Designing a minibinder against a bacterial helix-turn-helix protein

Our target was a bacterial helix-turn-helix protein, or possibly one domain of it, with this sequence: MRASATQEETFAKRISQALARARLDADMTQGQVSEALGVNTETISRFERGHTAPPLFRLFELAEVYSVPPETLIAGGEGRSLDPARDVTALNVSR

The site was a mostly helical surface, where the target's hydrophobic Phe11, Leu56, Phe57, Phe60, Pro70 and Ile74 lay among charged side chains.

The starting binder had three helices and 73 residues: MREELRRAIRRFMERIREGGEDISAEELFELFREIVRAIREELGIEDEERIREVAQEEAESFEEYRRRRRARQ

All structures and binding effects here were predicted, and none was measured. At each step, a script changed residues in the best binder so far, which we will call the current lead.

1. We began with p.Leu43Met/p.Glu58Lys. Leu43, in helix 2, rested against target Phe11, while Glu58, in helix 3, touched target Leu56 and hydrogen-bonded to its backbone. The pair was computed to be strongly unfavorable and was dropped. No reliable binding arrangement emerged. Lysine's side chain cannot accept a hydrogen bond, a plausible cause, though the methionine may have contributed.

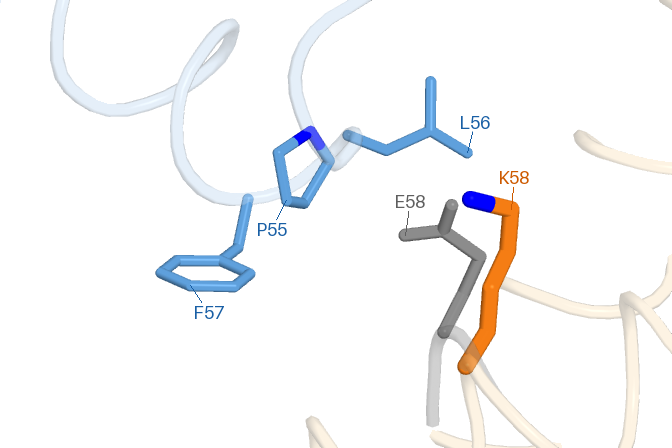
The change p.Glu58Lys is overlaid on the earlier pose, with the old side chain gray, the new one orange, and target Pro55, Leu56 and Phe57 blue. Throughout, dashed lines are the polar contacts of just the one model drawn; the text counts only contacts that most of the models share.

2. Next came p.Arg2Met/p.Ser61Ala. In helix 1, Arg2 touched target Ala75, hydrogen-bonded to its backbone and lay near target Arg14; in helix 3, Ser61 met target Phe57. This variant was expected to enhance affinity and became the current lead. Met2 packed against target Glu71 and Ala75, Ala61 kept serine's contact, and binder Leu5 also reached Glu71. Relieving repulsion between the arginines may have helped.

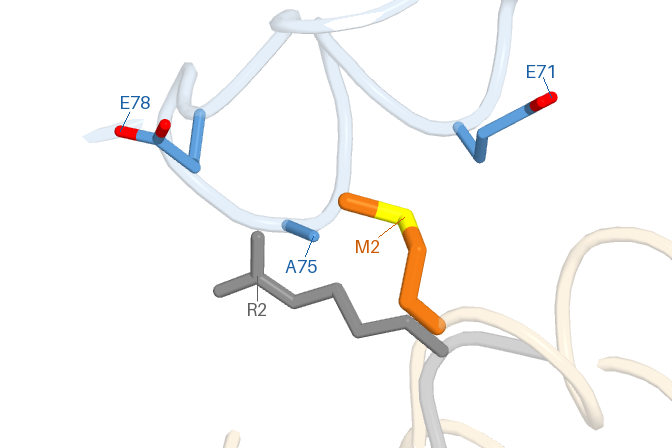
The change p.Arg2Met appears in the new pose with target Glu71, Ala75 and Glu78.

3. Both parts of p.Val36Tyr/p.Ile39Met fell in helix 2, where Val36 grazed target Leu56 and Ile39 contacted target Ile74. They were expected to reduce affinity sharply and were discarded. Tyr36 leaned on Leu56, Met39 turned to target Phe11, and the binder shifted, breaking its Arg6 salt bridge to target Glu71. The added bulk perhaps unseated helix 1.

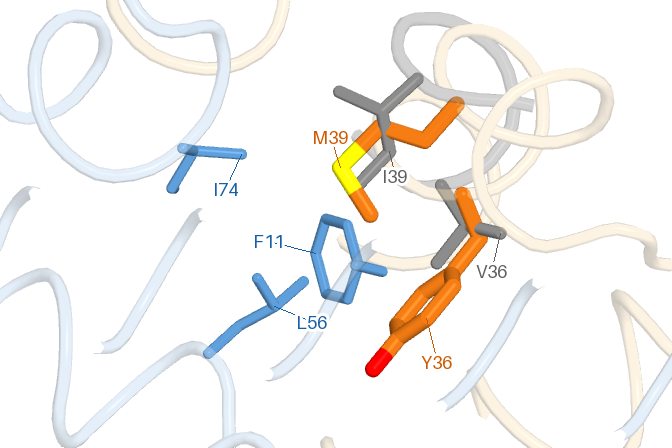
Target Phe11, Leu56 and Ile74 accompany p.Val36Tyr/p.Ile39Met.

4. With p.Leu5Val/p.Ala61Val, the changes fell on a helix 1 leucine touching target Glu71 and Ile74, and the alanine against target Phe57. The computed effect was unfavorable, so neither stayed. Val61 kept its partner, but Val5 moved to target Ala75, and the shifted binder lost salt bridges to target Glu71 and Arg14. Valine may have been too short at position 5, or awkward at 61.

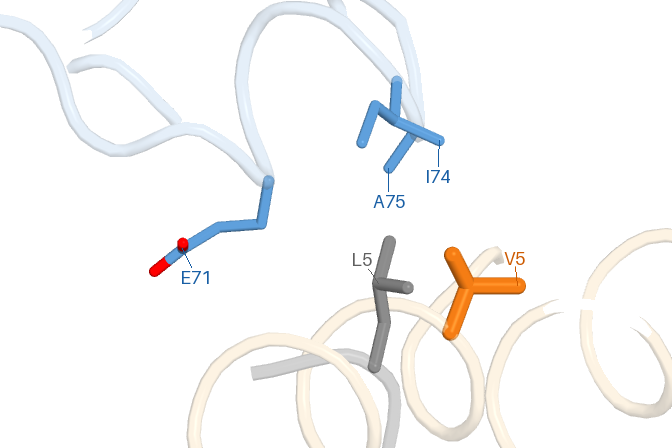
Here p.Leu5Val is shown with target Glu71, Ile74 and Ala75.

5. Then p.Leu5Trp/p.Gly44Ile replaced that same leucine and a loop glycine that brushed target Gln7. Computed to be very unfavorable, the variant was set aside. It could not be placed confidently on the target, so crowding by tryptophan and lost loop flexibility remained only guesses.

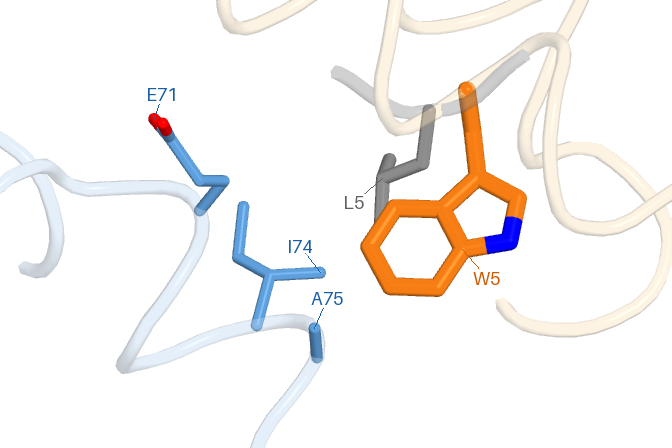
Target Glu71, Ile74 and Ala75 are drawn around p.Leu5Trp.

6. In helix 1, p.Met2Leu/p.Ile16Val altered the methionine on target Glu71 and Ala75, and an isoleucine with no lasting target contact. Predicted affinity was essentially unchanged, and the current lead stood. Leu2 retained only Glu71, and Val16 stayed uninvolved. Position 2 apparently accepted either uncharged side chain.

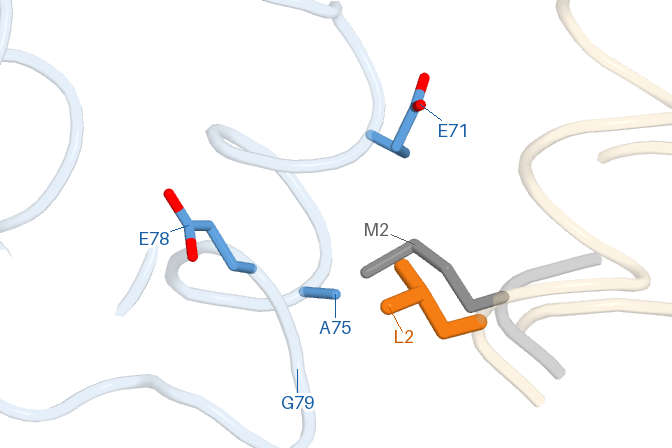
This view shows p.Met2Leu with target Glu71, Ala75, Glu78 and Gly79.

7. The pair p.Ile9Met/p.Ile16Val repeated that valine and replaced Ile9, which nestled from helix 1 against target Phe60, Pro70 and Glu71. It was expected to reduce affinity and was not kept. Yet Met9 held those partners and added target Ile74, so the contacts did not explain the result. Since Val16 had seemed harmless, methionine's greater flexibility was a possible cost.

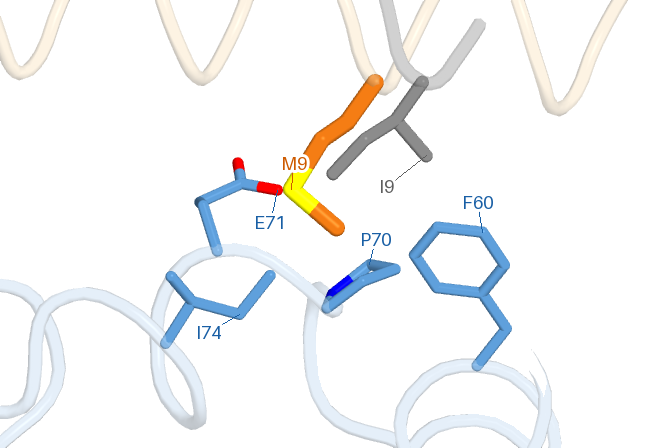
The change p.Ile9Met sits among target Phe60, Pro70, Glu71 and Ile74.

8. In p.Ile9Tyr/p.Glu58Ile, the same isoleucine changed alongside the glutamate bonded to the backbone of target Leu56. This was computed to be highly unfavorable and went no further. No dependable pose was found. Tyrosine may have been too large, and isoleucine's side chain could not supply the hydrogen bond.

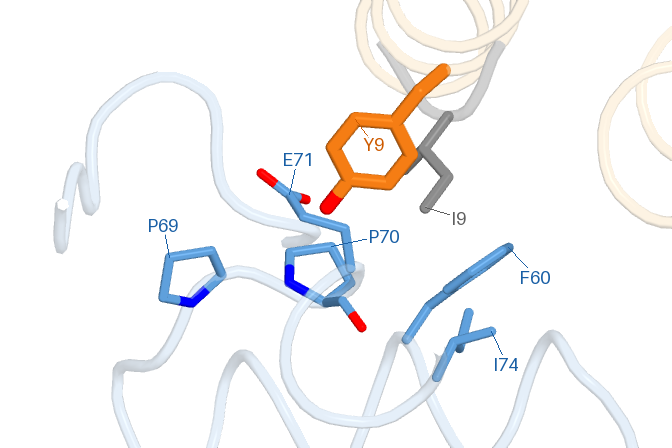
Laid onto the earlier pose, p.Ile9Tyr appears with target Phe60, Pro69, Pro70, Glu71 and Ile74.

9. Helix 1 then received p.Leu5Trp/p.Met13Ile. Leu5 had contacted target Glu71 and Ile74, and Met13 target Phe60 and Leu91. A large reduction in affinity was expected, and both changes were dropped. In a shifted pose, Trp5 met target Ile74 and Ala75, Ile13 met target Pro70, and binder Arg6 switched its salt bridge from Glu71 to target Glu78. Together with step 5, this suggested limited room for tryptophan, although it was never tested alone.

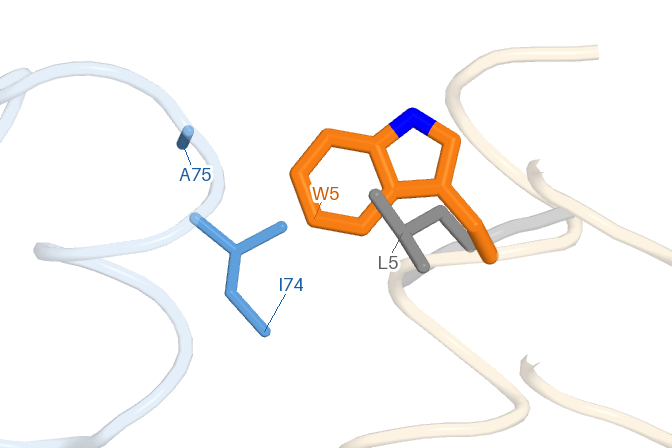
The new pose shows p.Leu5Trp beside target Ile74 and Ala75.

10. We came to p.Arg40Tyr/p.Glu58Asn. Arg40, in helix 2, had no regular target partner, whereas Glu58 held the backbone of target Leu56. The combination was computed to be favorable and became the current lead. Tyr40 packed against and hydrogen-bonded to target Glu8, while Asn58 preserved the backbone bond. The binder resettled, bringing its Ile39 to target Phe11 and its Ile45 to target Ser4 and Gln7. These gains presumably outweighed binder Glu42 leaving target Phe11 and Arg14.

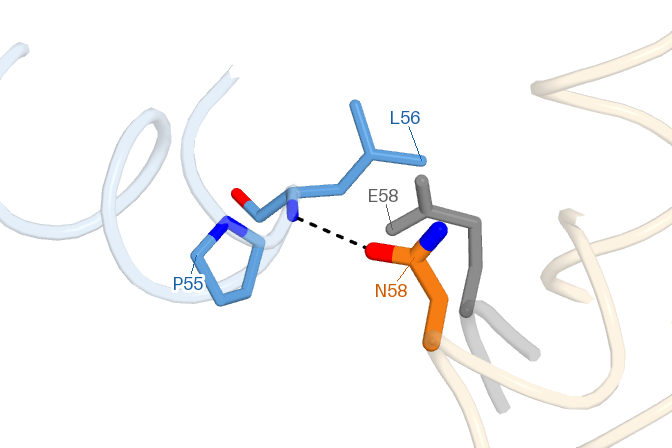
Target Pro55 and Leu56 are shown with p.Glu58Asn.

11. The changes p.Arg6His/p.Arg50Lys replaced a helix 1 arginine lying against target Glu71 and a helix 3 arginine salt-bridged to target Glu8. They were expected to reduce affinity greatly and were rejected. His6 still touched Glu71, but the pose moved, Lys50 had no stable partner, and binder Tyr40 lost its hydrogen bond. Positive charge alone apparently did not secure the grip on Glu8.

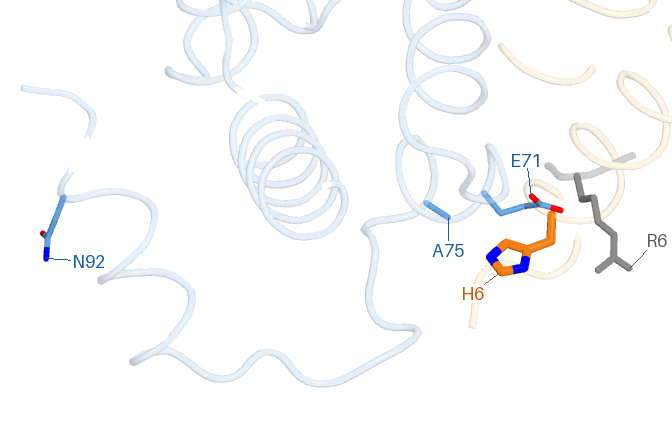
Here p.Arg6His appears with target Glu71, Ala75 and Asn92.

12. With p.Phe12Val/p.Arg50Gln, the arginine paired with target Glu8 changed again, along with a helix 1 ring resting on target Phe60. The computed result was severely unfavorable, leaving the current lead in place. The complex was too uncertain to read, but giving up both aromatic packing and a charge pair was a likely cause.

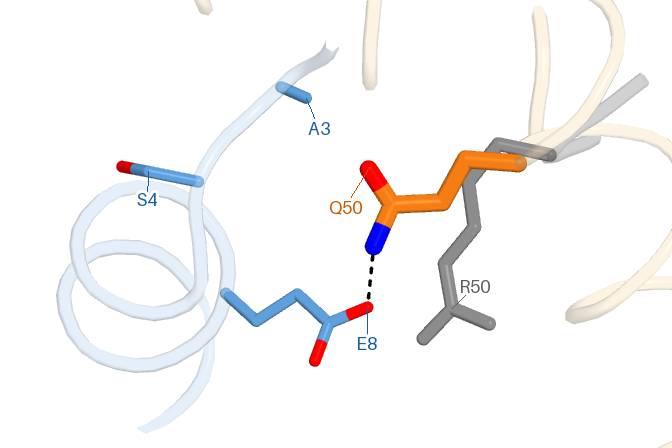
Target Ala3, Ser4 and Glu8 accompany p.Arg50Gln.

13. Next was p.Arg17Gln/p.Ile45Gln. Arg17, in helix 1, made no consistent target contact, and Ile45, in the loop after helix 2, touched target Ser4 and Gln7. Expected to reduce affinity substantially, the pair was discarded. Gln17 remained unengaged, Gln45 only skimmed target Glu8, and the binder slid, pulling its Met2 and Leu5 off target Glu71. A nonpolar loop contact may have been steadying the pose.

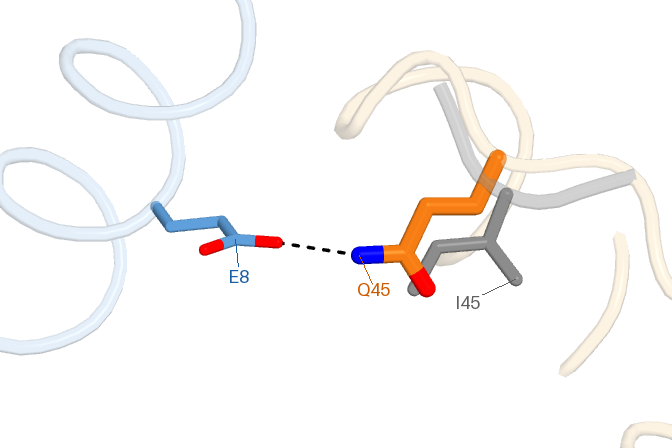
The change p.Ile45Gln is drawn in the new pose with target Glu8.

14. In p.Phe12Asn/p.Phe32Met, the residues replaced were Phe12, on target Phe60, and helix 2's Phe32, on target Leu56. This step was computed to be strongly unfavorable and was not retained. Met32 still reached Leu56, but Asn12 lost contact, and binder Leu5 left target Glu71 and Ile74. As in step 12, a small residue probably could not replace the ring at position 12.

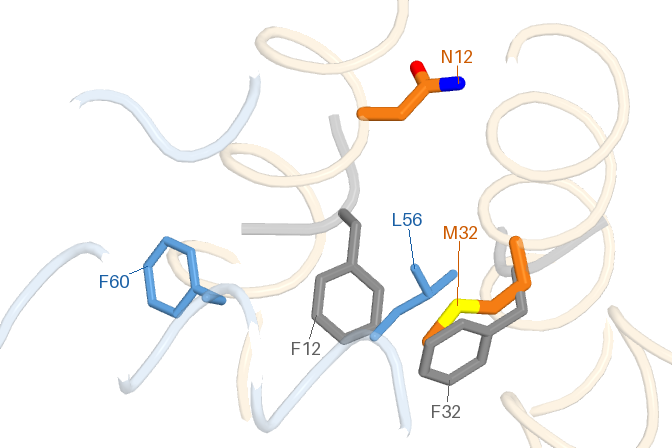
This view shows p.Phe12Asn/p.Phe32Met with target Leu56 and Phe60.

15. Then came p.Ile9Ser/p.Phe62Trp. Ile9 had covered target Phe60, Pro70 and Glu71, while Phe62, in helix 3, lay on target Phe57. Affinity was expected to be much reduced, so the current lead stayed. Ser9 kept only Glu71, although Trp62 spanned Phe57 and Phe60. The larger ring seemingly could not make up for the hydrophobic packing lost at position 9.

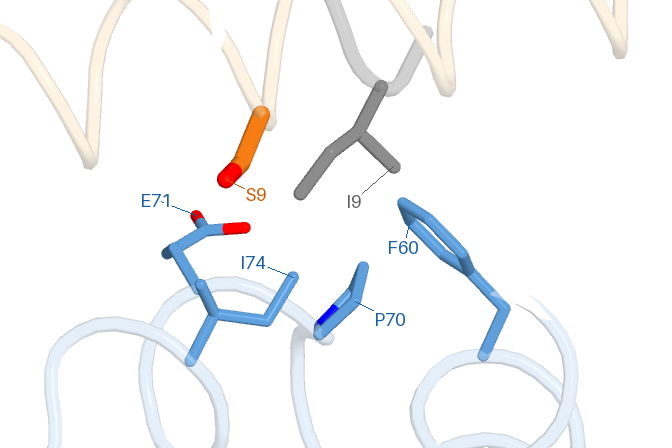
Target Phe60, Pro70, Glu71 and Ile74 are drawn around p.Ile9Ser.

16. Neighbors in helix 3 changed in p.Glu49Asp/p.Arg50Lys. Glu49 had no persistent target contact, and Arg50 bridged to target Glu8. The pair was computed to be very unfavorable and was dropped. Neither new residue held the target, and the displaced binder lost its Ile39 contact with target Ile74. Though both charges were conserved, lysine's shorter reach may have made the bridge less dependable.

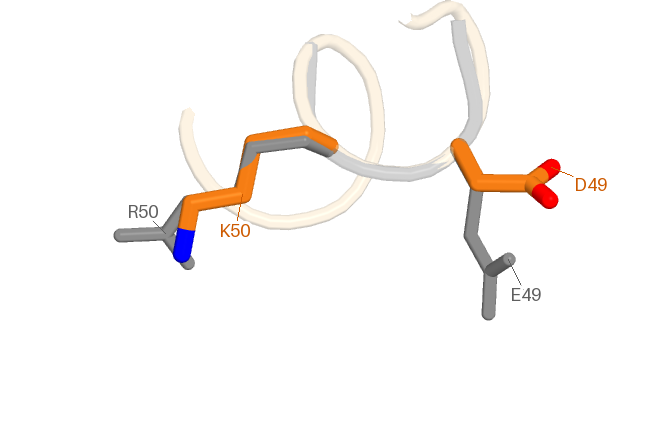
The changes p.Glu49Asp/p.Arg50Lys appear in the new pose, with no target residue close enough to draw.

17. The pair p.Arg10Tyr/p.Asn58Ala replaced a helix 1 arginine without a steady target partner and the asparagine bonded to target Leu56. It was expected to reduce affinity steeply and was left behind. Tyr10 gained a hydrogen bond to target Glu71, but Ala58 merely touched Leu56, and the pose shifted. With steps 1 and 8, this pointed toward a need for a hydrogen-bond acceptor at position 58.

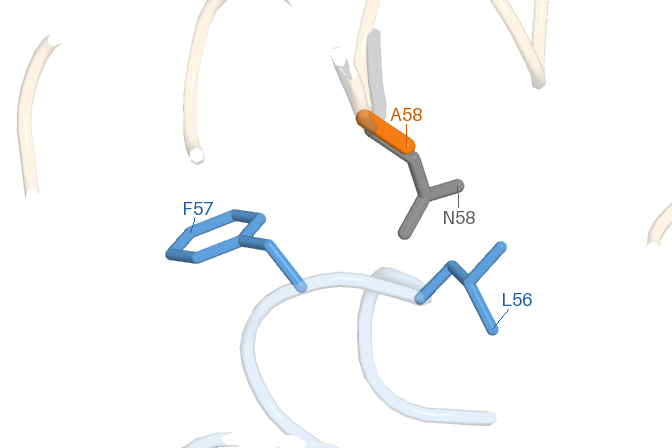
Target Leu56 and Phe57 accompany p.Asn58Ala in the new pose.

18. We then saw p.Met13Leu/p.Tyr65Glu. Met13 touched target Phe60; Tyr65, in helix 3, lay against target Phe57 and Arg58 and hydrogen-bonded to target Glu61. Expected to enhance affinity, these changes entered the current lead. Leu13 stayed on Phe60, while Glu65 kept Phe57 and formed a salt bridge with target Arg58. Binder Arg69 paired with target Glu61, though it also approached that arginine's like charge. Better charge pairing overall was a likely reason, but leucine may have contributed.

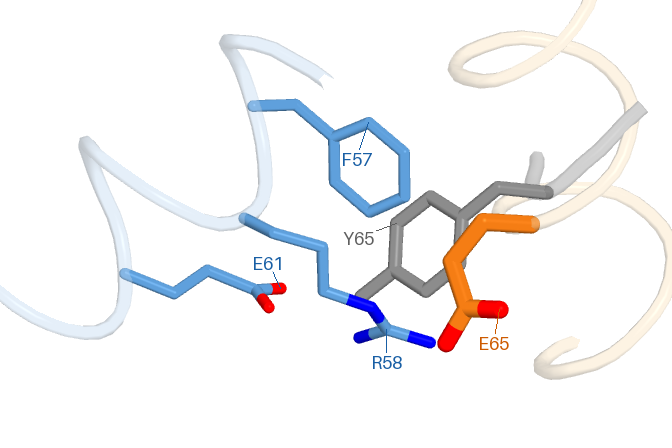
Here p.Tyr65Glu is shown with target Phe57, Arg58 and Glu61.

19. In p.Phe32Tyr/p.Arg50Lys, the changes fell on the ring against target Leu56 and the arginine bridging to target Glu8. The variant was computed to be unfavorable and was not adopted. Both new residues kept those interactions, yet binder Tyr40 lost its hold on Glu8. Arginine perhaps organized this corner better than lysine, although the new hydroxyl at position 32 could also have mattered.

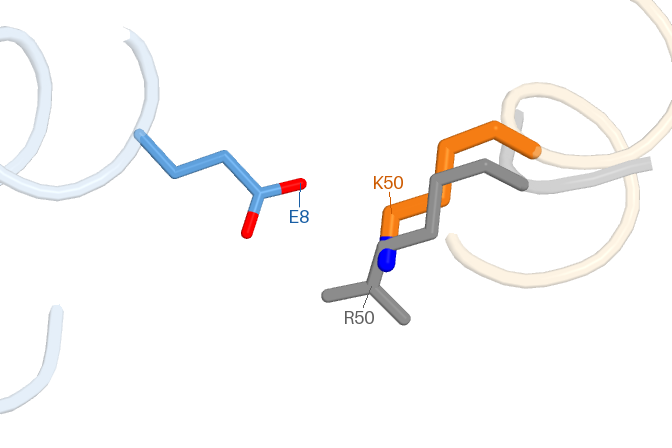
The change p.Arg50Lys is drawn beside target Glu8.

The best design came from step 18 and carried p.Arg2Met/p.Met13Leu/p.Arg40Tyr/p.Glu58Asn/p.Ser61Ala/p.Tyr65Glu. It was computed to be far more favorable than the start, with a confidently predicted interface. Its sequence was: MMEELRRAIRRFLERIREGGEDISAEELFELFREIVRAIYEELGIEDEERIREVAQENAEAFEEERRRRRARQ

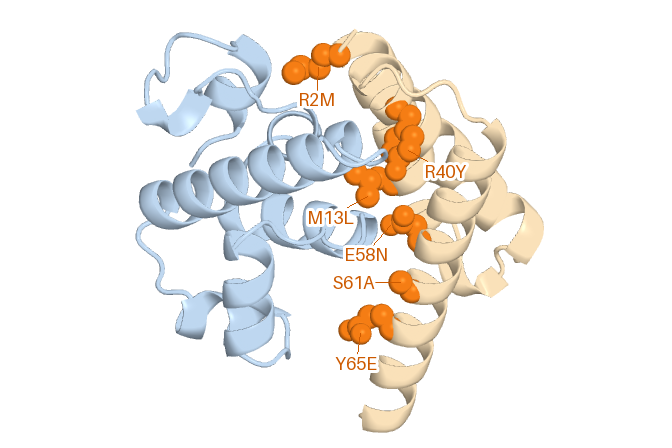
The whole final complex shows the target in pale blue, the binder in pale orange, and side chains that differ from the start as orange spheres.

So what did this target want? Because changes came in pairs, the preferences at single positions remained inferences. The predictions favored a closely fitted hydrophobic center: binder Leu5 and Ile9 across target Pro70, Glu71 and Ile74, binder Phe12 and Leu13 on target Phe60, and binder Phe32, Ile35, Ile39 and Leu43 extending the cover to target Leu56 and Phe11. Methionine or leucine suited binder position 2, isoleucine suited 45, and binder Ala61 and Phe62 sat against target Pro55 and Phe57.

Around that center, they favored specific polar partners on the binder: an acceptor such as Asn58 for the backbone of target Leu56, Tyr40 and Arg50 for target Glu8, Arg6 for target Glu71, and Glu65 and Arg69 for target Arg58 and Glu61. They disfavored designs that resized binder Leu5, replaced Ile9, shrank Phe12, made position 45 polar, removed the acceptor at 58, or exchanged Arg50, even for lysine.